The target was a HEAT repeat domain-containing protein from Bacteroidales, possibly a single domain of it: MNLKTQLSKRIGMNQVRQLLLHVGGDEKSIKELYDLIFEEDVTTSFQALWVCTHLNEEDNRLLFDKQNQLIDLVMNSTHTGQRRILLNVLCRQPVPEEFRTDFLDFCLERMMSKQELPATQMLCMKLAYEMCRHIPELLQEYRNLIEIMEPDLLSPAVRAVRRNIYKAITKKRGILKQ

The starting design was a 66-residue minibinder: GFSDYDFDAMSPEEQRAFVKEWAEEFGLEPSVNLTEEEWNSLSPEERAKVLKEQYALLKEFAEFIQ

A model of the two together, with the target as the first chain:
Amino acid sequence: MNLKTQLSKRIGMNQVRQLLLHVGGDEKSIKELYDLIFEEDVTTSFQALWVCTHLNEEDNRLLFDKQNQLIDLVMNSTHTGQRRILLNVLCRQPVPEEFRTDFLDFCLERMMSKQELPATQMLCMKLAYEMCRHIPELLQEYRNLIEIMEPDLLSPAVRAVRRNIYKAITKKRGILKQ
Amino acid sequence: GFSDYDFDAMSPEEQRAFVKEWAEEFGLEPSVNLTEEEWNSLSPEERAKVLKEQYALLKEFAEFIQ
Repeated sequence: MNLKTQLSKRIGMNQVRQLLLHVGGDEKSIKELYDLIFEEDVTTSFQALWVCTHLNEEDNRLLFDKQNQLIDLVMNSTHTGQRRILLNVLCRQPVPEEFRTDFLDFCLERMMSKQELPATQMLCMKLAYEMCRHIPELLQEYRNLIEIMEPDLLSPAVRAVRRNIYKAITKKRGILKQ
Repeated sequence: GFSDYDFDAMSPEEQRAFVKEWAEEFGLEPSVNLTEEEWNSLSPEERAKVLKEQYALLKEFAEFIQ
């Protein structure tokens, strides 16, 4: 049974664990899994992403050089669930020194949006910080943006992340653990 | 599974453990988990709101995959 057939139907956590055992350590299967993220059928795409969130460190590194396609997909997706799990996958990847400025703009817009869910705001805040933190001019602009956020309108989780980012700026540390 | 539990009947400590466990199961840790430092900076009232928000997110995911 190929991966496309399995992921085109609803799966549960037991099937995810079985798929992880099958693809684990096999570069060819992991690349096939990655390709399924870009299927037009959103169920297939979402479930391929779900399996990807569980890859171990070694296997997950195989996805790092394919980051640009994931960024294109998240910026163009019309499905809130797909966008959310794509951002989770992107948070498990390193942010390159020469990051995409269109993706930075995307994250800055969404972290400032009053209509965005707190979980998505948090992800965008962390990704934007990681893109900006090594470039003093961008870091200053990022700091100015989080400073003008209206605290009374932020969820408590977003406020806590905002406080932690201020500490990270002072201590010159990252906020994502990839 | 996820829907077998009565979240509102859990203590705050149980609710946090539940949310962390299911976030891991669903691959949503970046969307859900606060660091210990971030969590400890919240008041009890803020923690209750965060737990409800996190539960709602996990419930949406569970309904999507069910």

The site was a broad, mostly helical surface. At one end, the target's F46 and W50 offered an aromatic patch to the binder's fourth helix. In the middle, the target's N88 and R92 met the short second helix. At the other end, the target's P156, A157 and A160 formed a low, nonpolar surface flanked by basic residues.

All structures here were computed, and every effect on binding was a judgement drawn from a modelled interface, never a measurement. Each trial edited the binder and was compared with the best design so far, called the reference.

## Trial 1: E37H

E37H was expected to leave binding about the same. In the binder's third helix, E37 had formed salt bridges with the target's K167 and R173. Histidine gave these up but lay against the target's N164 and K167. Either the new contact made up for the loss, or the charge pairs had contributed little. The starting design remained the reference.

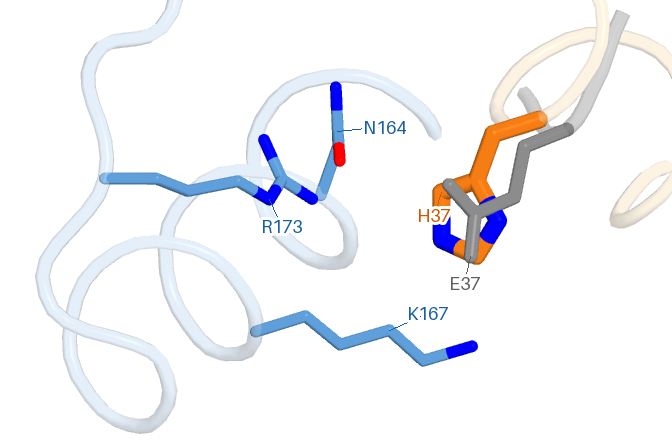
The E37H site with the target's N164, K167 and R173, showing the old side chain in gray, the new one in orange and target residues in blue. The close-ups each come from a single predicted structure, whose polar contacts are dashed; the text goes by what most predictions agree on, which may be fewer bonds.

## Trial 2: L34Y/L57A

Together, L34Y/L57A were predicted to destabilize the complex severely. The binder's loop residue L34 had rested on the target's A157, and L57 in the fourth helix against the target's R84. The variant could not be placed reliably, so its new contacts were unknown. Tyrosine may have crowded its site, or alanine may have left a gap, but the pair could not be separated. Neither was kept.

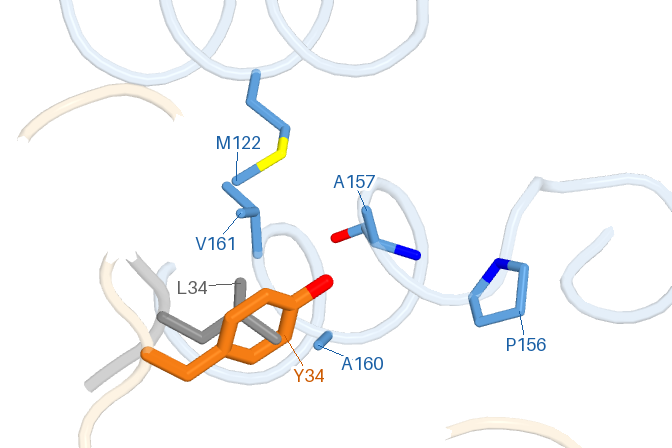
The L34Y site with the target's M122, P156, A157, A160 and V161.

## Trial 3: V50A

V50A was expected neither to help nor to hurt. Valine in the binder's fourth helix had covered the target's P156 and A157, whereas alanine only grazed P156. Elsewhere, the binder's S31 gained contact with the target's L123. Full coverage by position 50 seemed dispensable, perhaps because neighbouring side chains also covered this patch. The reference kept valine.

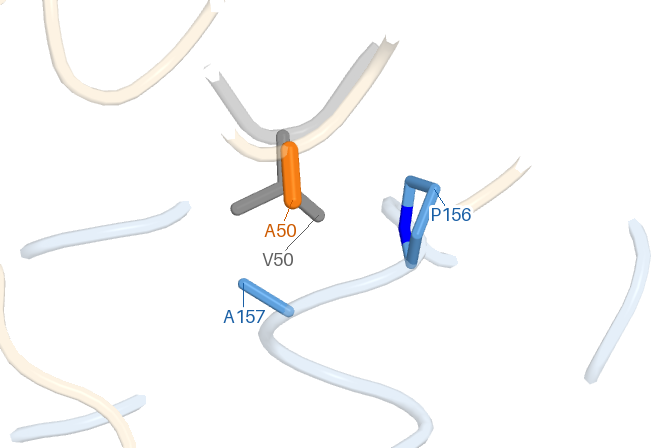
The V50A site with the target's P156 and A157.

## Trial 4: F26G

With F26G, the design was expected to be a much weaker binder. F26, in the binder's first helix, had made a backbone hydrogen bond to the target's W50, and the variant had no dependable bound position. Glycine can make the same bond, so that contact alone did not explain the result. Losing the ring and loosening the backbone may have disturbed the local structure. The edit was dropped.

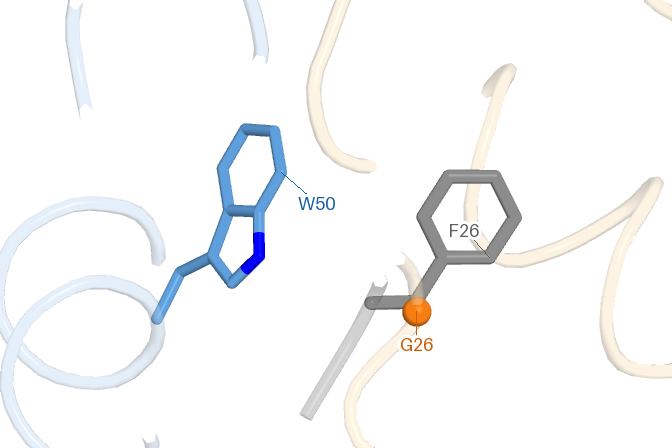
The F26G variant laid onto the earlier design's pose, with the target's W50.

## Trial 5: F61L

F61L was expected to hurt binding badly. From the fourth helix, the binder's F61 had nestled against the target's F46 and W50. With leucine, the prediction no longer settled on a trustworthy arrangement. Leucine is hydrophobic too, but probably could not replace a broad, flat ring against two aromatic partners. F61 stayed.

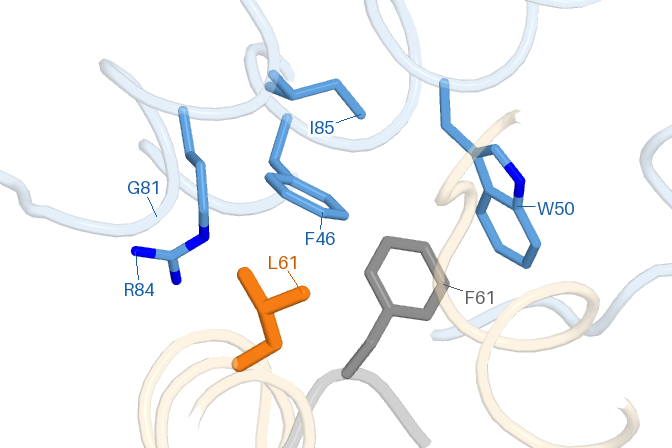
The F61L site with the target's F46, W50, G81, R84 and I85.

## Trial 6: N33L

N33L was predicted to stabilize the complex. In a binder loop, N33 had only brushed the target's K126, and leucine made no lasting target contact. The changes lay elsewhere: the binder's E38 gained a salt bridge to K126, and its S31 reached the target's L123. Meanwhile, the binder's E25 lost its backbone hydrogen bond to the target's W50, and E37 stopped lying against the target's K167.

The benefit therefore looked indirect, perhaps because leucine settled the loop in a way that better positioned its neighbours. This design became the reference.

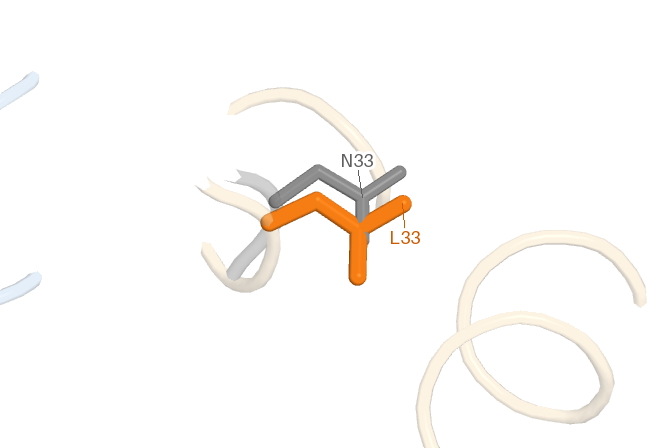
The N33L site, with no target residue close enough to be drawn.

## Trial 7: F26I

A large loss of binding was predicted for F26I. The reference still had the backbone hydrogen bond from F26 to the target's W50, but the variant could not be positioned with any certainty. Isoleucine, unlike glycine, retained hydrophobic bulk, yet it too fared poorly. That suggested a need for phenylalanine's particular size and shape, possibly to support the binder's own fold. The reference was unchanged.

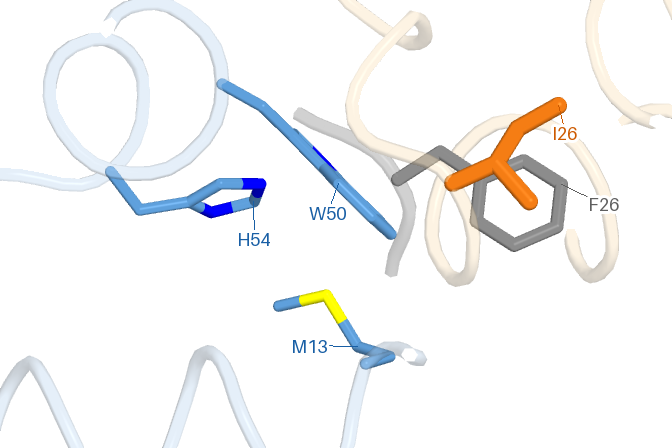
The F26I site with the target's M13, W50 and H54.

## Trial 8: E21K

E21K was expected to make little difference. Neither glutamate nor lysine at this first-helix position held a persistent contact with the target. Reversing a charge away from the interface was apparently tolerated, even with so basic a partner. The edit was not carried forward.

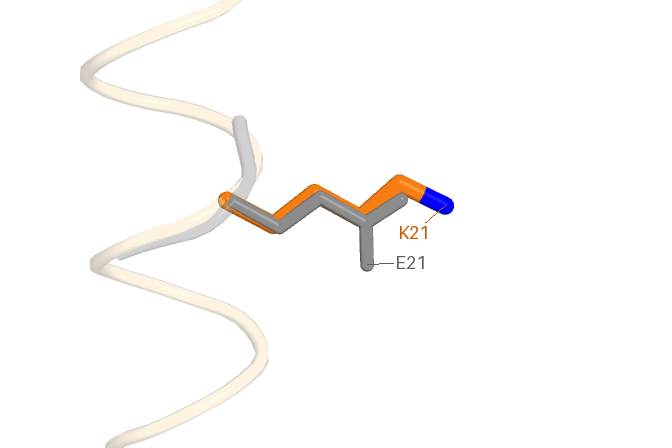
The E21K site, with no target residue near enough to be shown.

## Trial 9: E14Q/L57V

The E14Q/L57V design was expected to be a stronger binder. Position 14, in the first helix, stayed clear of the target before and after. In the reference, L57 lay against the target's A119, while the smaller valine met the target's R84. The binder's F64 also gained contact with the target's G81, and the backbone hydrogen bond to the target's W50 passed from the binder's F26 to E25.

Valine may have let the fourth helix sit more snugly, but neither edit was tested alone, so the credit belonged to the pair. Both joined N33L in the new reference.

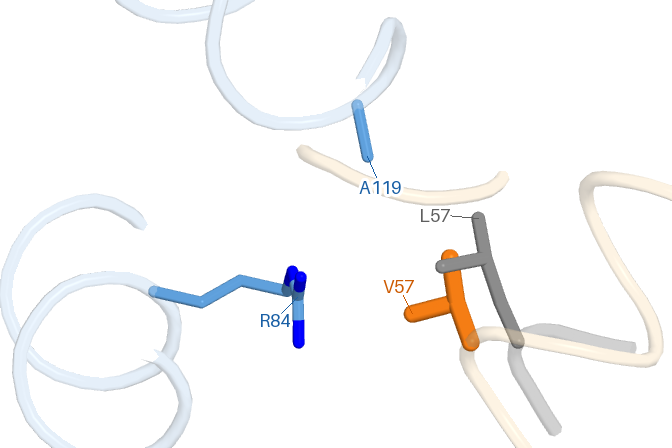
The L57V site with the target's R84 and A119.

## Trial 10: F61I

F61I was predicted to destabilize the complex greatly. Isoleucine still touched the target's F46 but no longer reached W50. Farther away, the binder's G27 and E29 lost their hydrogen bond and salt bridge to the target's R92, and its P30 left the target's C91. As with leucine, an aliphatic side chain seemed unable to stand in for the ring, which may have helped seat the wider interface. The edit was discarded.

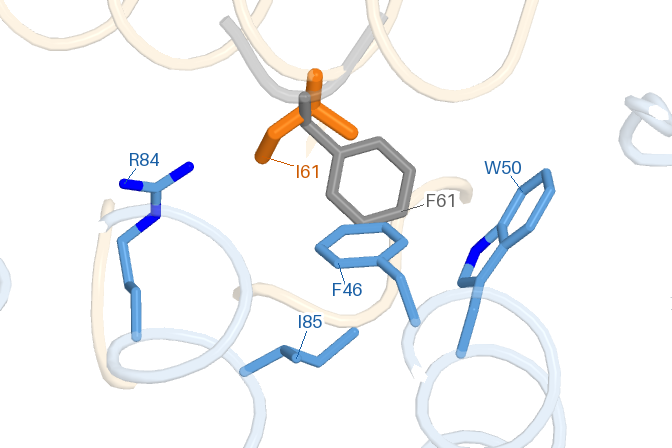
The F61I site with the target's F46, W50, R84 and I85.

## Trial 11: S31M/K49E

S31M/K49E left predicted binding essentially unchanged. In the binder's second helix, methionine gave up serine's side-chain hydrogen bond to the target's N88 but kept the backbone one. It lay against the target's R84, I85 and N88, where serine had touched R84 and L123. In the fourth helix, E49 met the target's P156 just as lysine had.

Elsewhere, the binder's F26 and G27 gained contacts while its V57 and F64 lost some. These exchanges may have balanced out, and neither edit was retained.

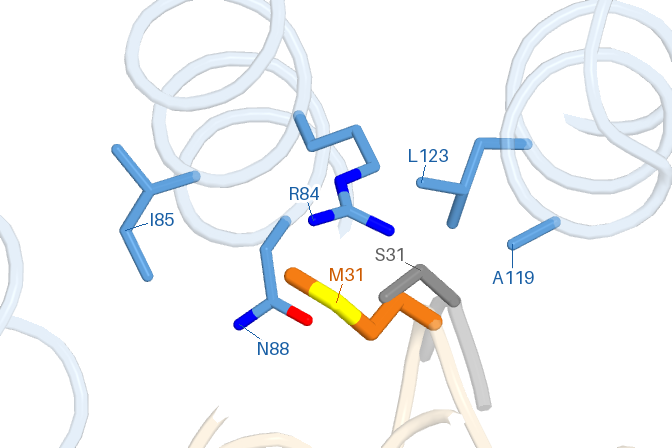
The S31M site with the target's R84, I85, N88, A119 and L123.

## Trial 12: L42Y

L42Y was expected to hurt considerably. The binder's loop residue L42 had leaned on the target's P156, and with tyrosine no reliable complex emerged. The larger, polar-tipped ring was plausibly too much for this space, although there were no dependable new contacts to confirm it. Leucine remained.

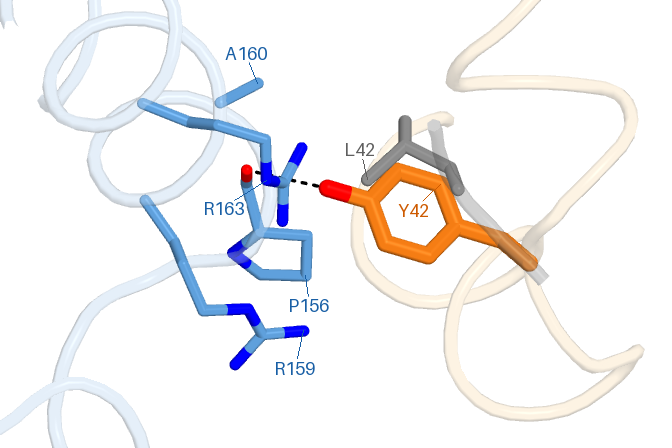
The L42Y site with the target's P156, R159, A160 and R163.

## Trial 13: E29D/V50L

E29D/V50L gave what was expected to be a far weaker binder. E29 in the second helix had paired with the target's R92, and V50 had covered the target's P156 and A157. The variant's placement was too uncertain to interpret. Aspartate might have fallen short of the arginine, or leucine might have overfilled a site that tolerated alanine. Either or both could have been responsible, and neither was kept.

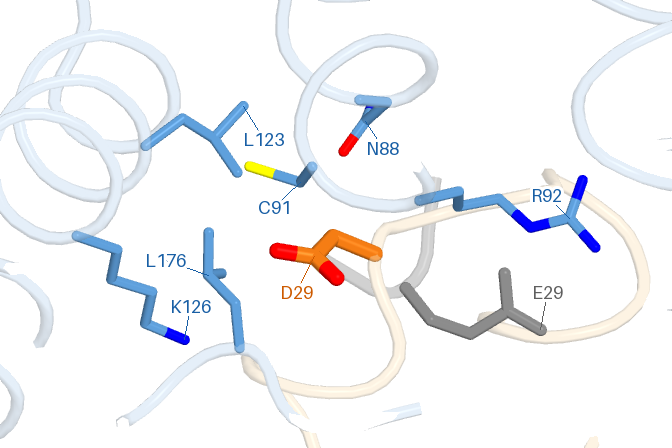
The E29D site with the target's N88, C91, R92, L123, K126 and L176.

## Trial 14: P30E/E60D

No clear change in stability was predicted for P30E/E60D. The binder's P30 had sat against the target's N88, C91 and R92. Glutamate stayed against the latter two, hydrogen-bonded to N88 and formed a salt bridge with R92. In the fourth helix, the shorter D60 preserved the salt bridge to the target's R84.

Backbone hydrogen bonds shifted elsewhere, and the binder's F64 lost the target's G81. The added polar contacts brought no net advantage, so the reference stood.

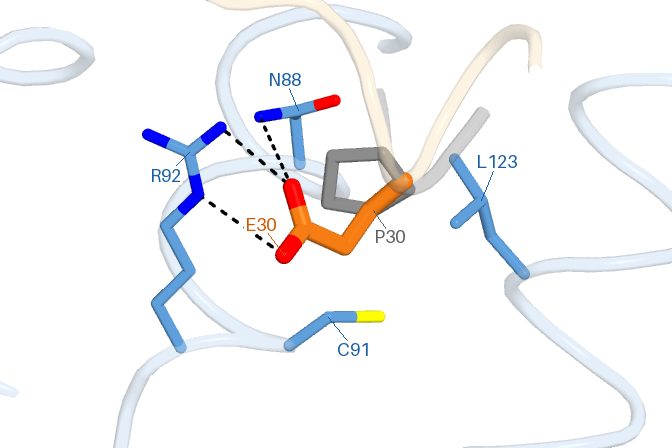
The P30E site with the target's N88, C91, R92 and L123.

## Trial 15: L42I

The L42I design was expected to bind about as well as the reference. Isoleucine kept the contact with the target's P156 and also reached its A160, while the binder's F26 and S41 gained backbone hydrogen bonds to the target's W50 and R163, respectively. Set beside tyrosine, this suggested that position 42 suited a medium-sized aliphatic side chain, with some freedom in branching. The edit was not adopted.

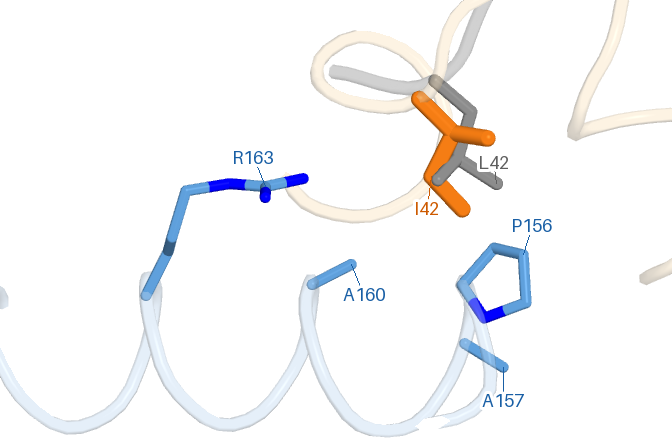
The L42I site with the target's P156, A157, A160 and R163.

## The final design

The best design came from trial 9 and carried E14Q/N33L/L57V: GFSDYDFDAMSPEQQRAFVKEWAEEFGLEPSVLLTEEEWNSLSPEERAKVLKEQYAVLKEFAEFIQ

It was expected to be a much stronger binder than the starting design, and its interface was predicted with confidence.

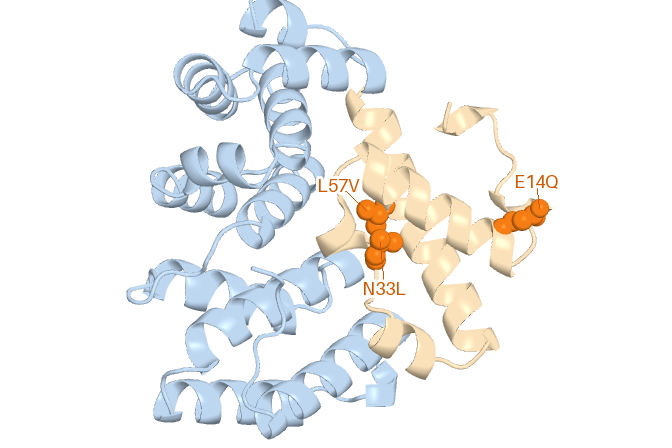
The whole final complex, with the target in pale blue, the binder in pale orange and the side chains that differ from the start as orange spheres.

## What this target wanted

The predictions favored phenylalanine at binder position 61, facing the target's F46 and W50 with F64 and I65 alongside. They also favored phenylalanine at 26, though its role was less clear. Near the target's P156 and A157, they favored modest aliphatic side chains: leucine or isoleucine at 42, and valine or alanine at 50. Leucine at 33 helped, apparently indirectly, and valine at 57 was favored together with glutamine at 14.

Around these, the modelled interface paired the binder's E25, E29, E38, E46 and E60 with the target's R17, R92, K126, R159 and R84, respectively. Not every charge pair was essential, since position 37 accepted histidine, and extra polar contacts did not guarantee a gain. The changes to avoid, according to the predictions, were replacing the ring at 26 or 61, placing tyrosine at 42, and the combinations L34Y/L57A and E29D/V50L.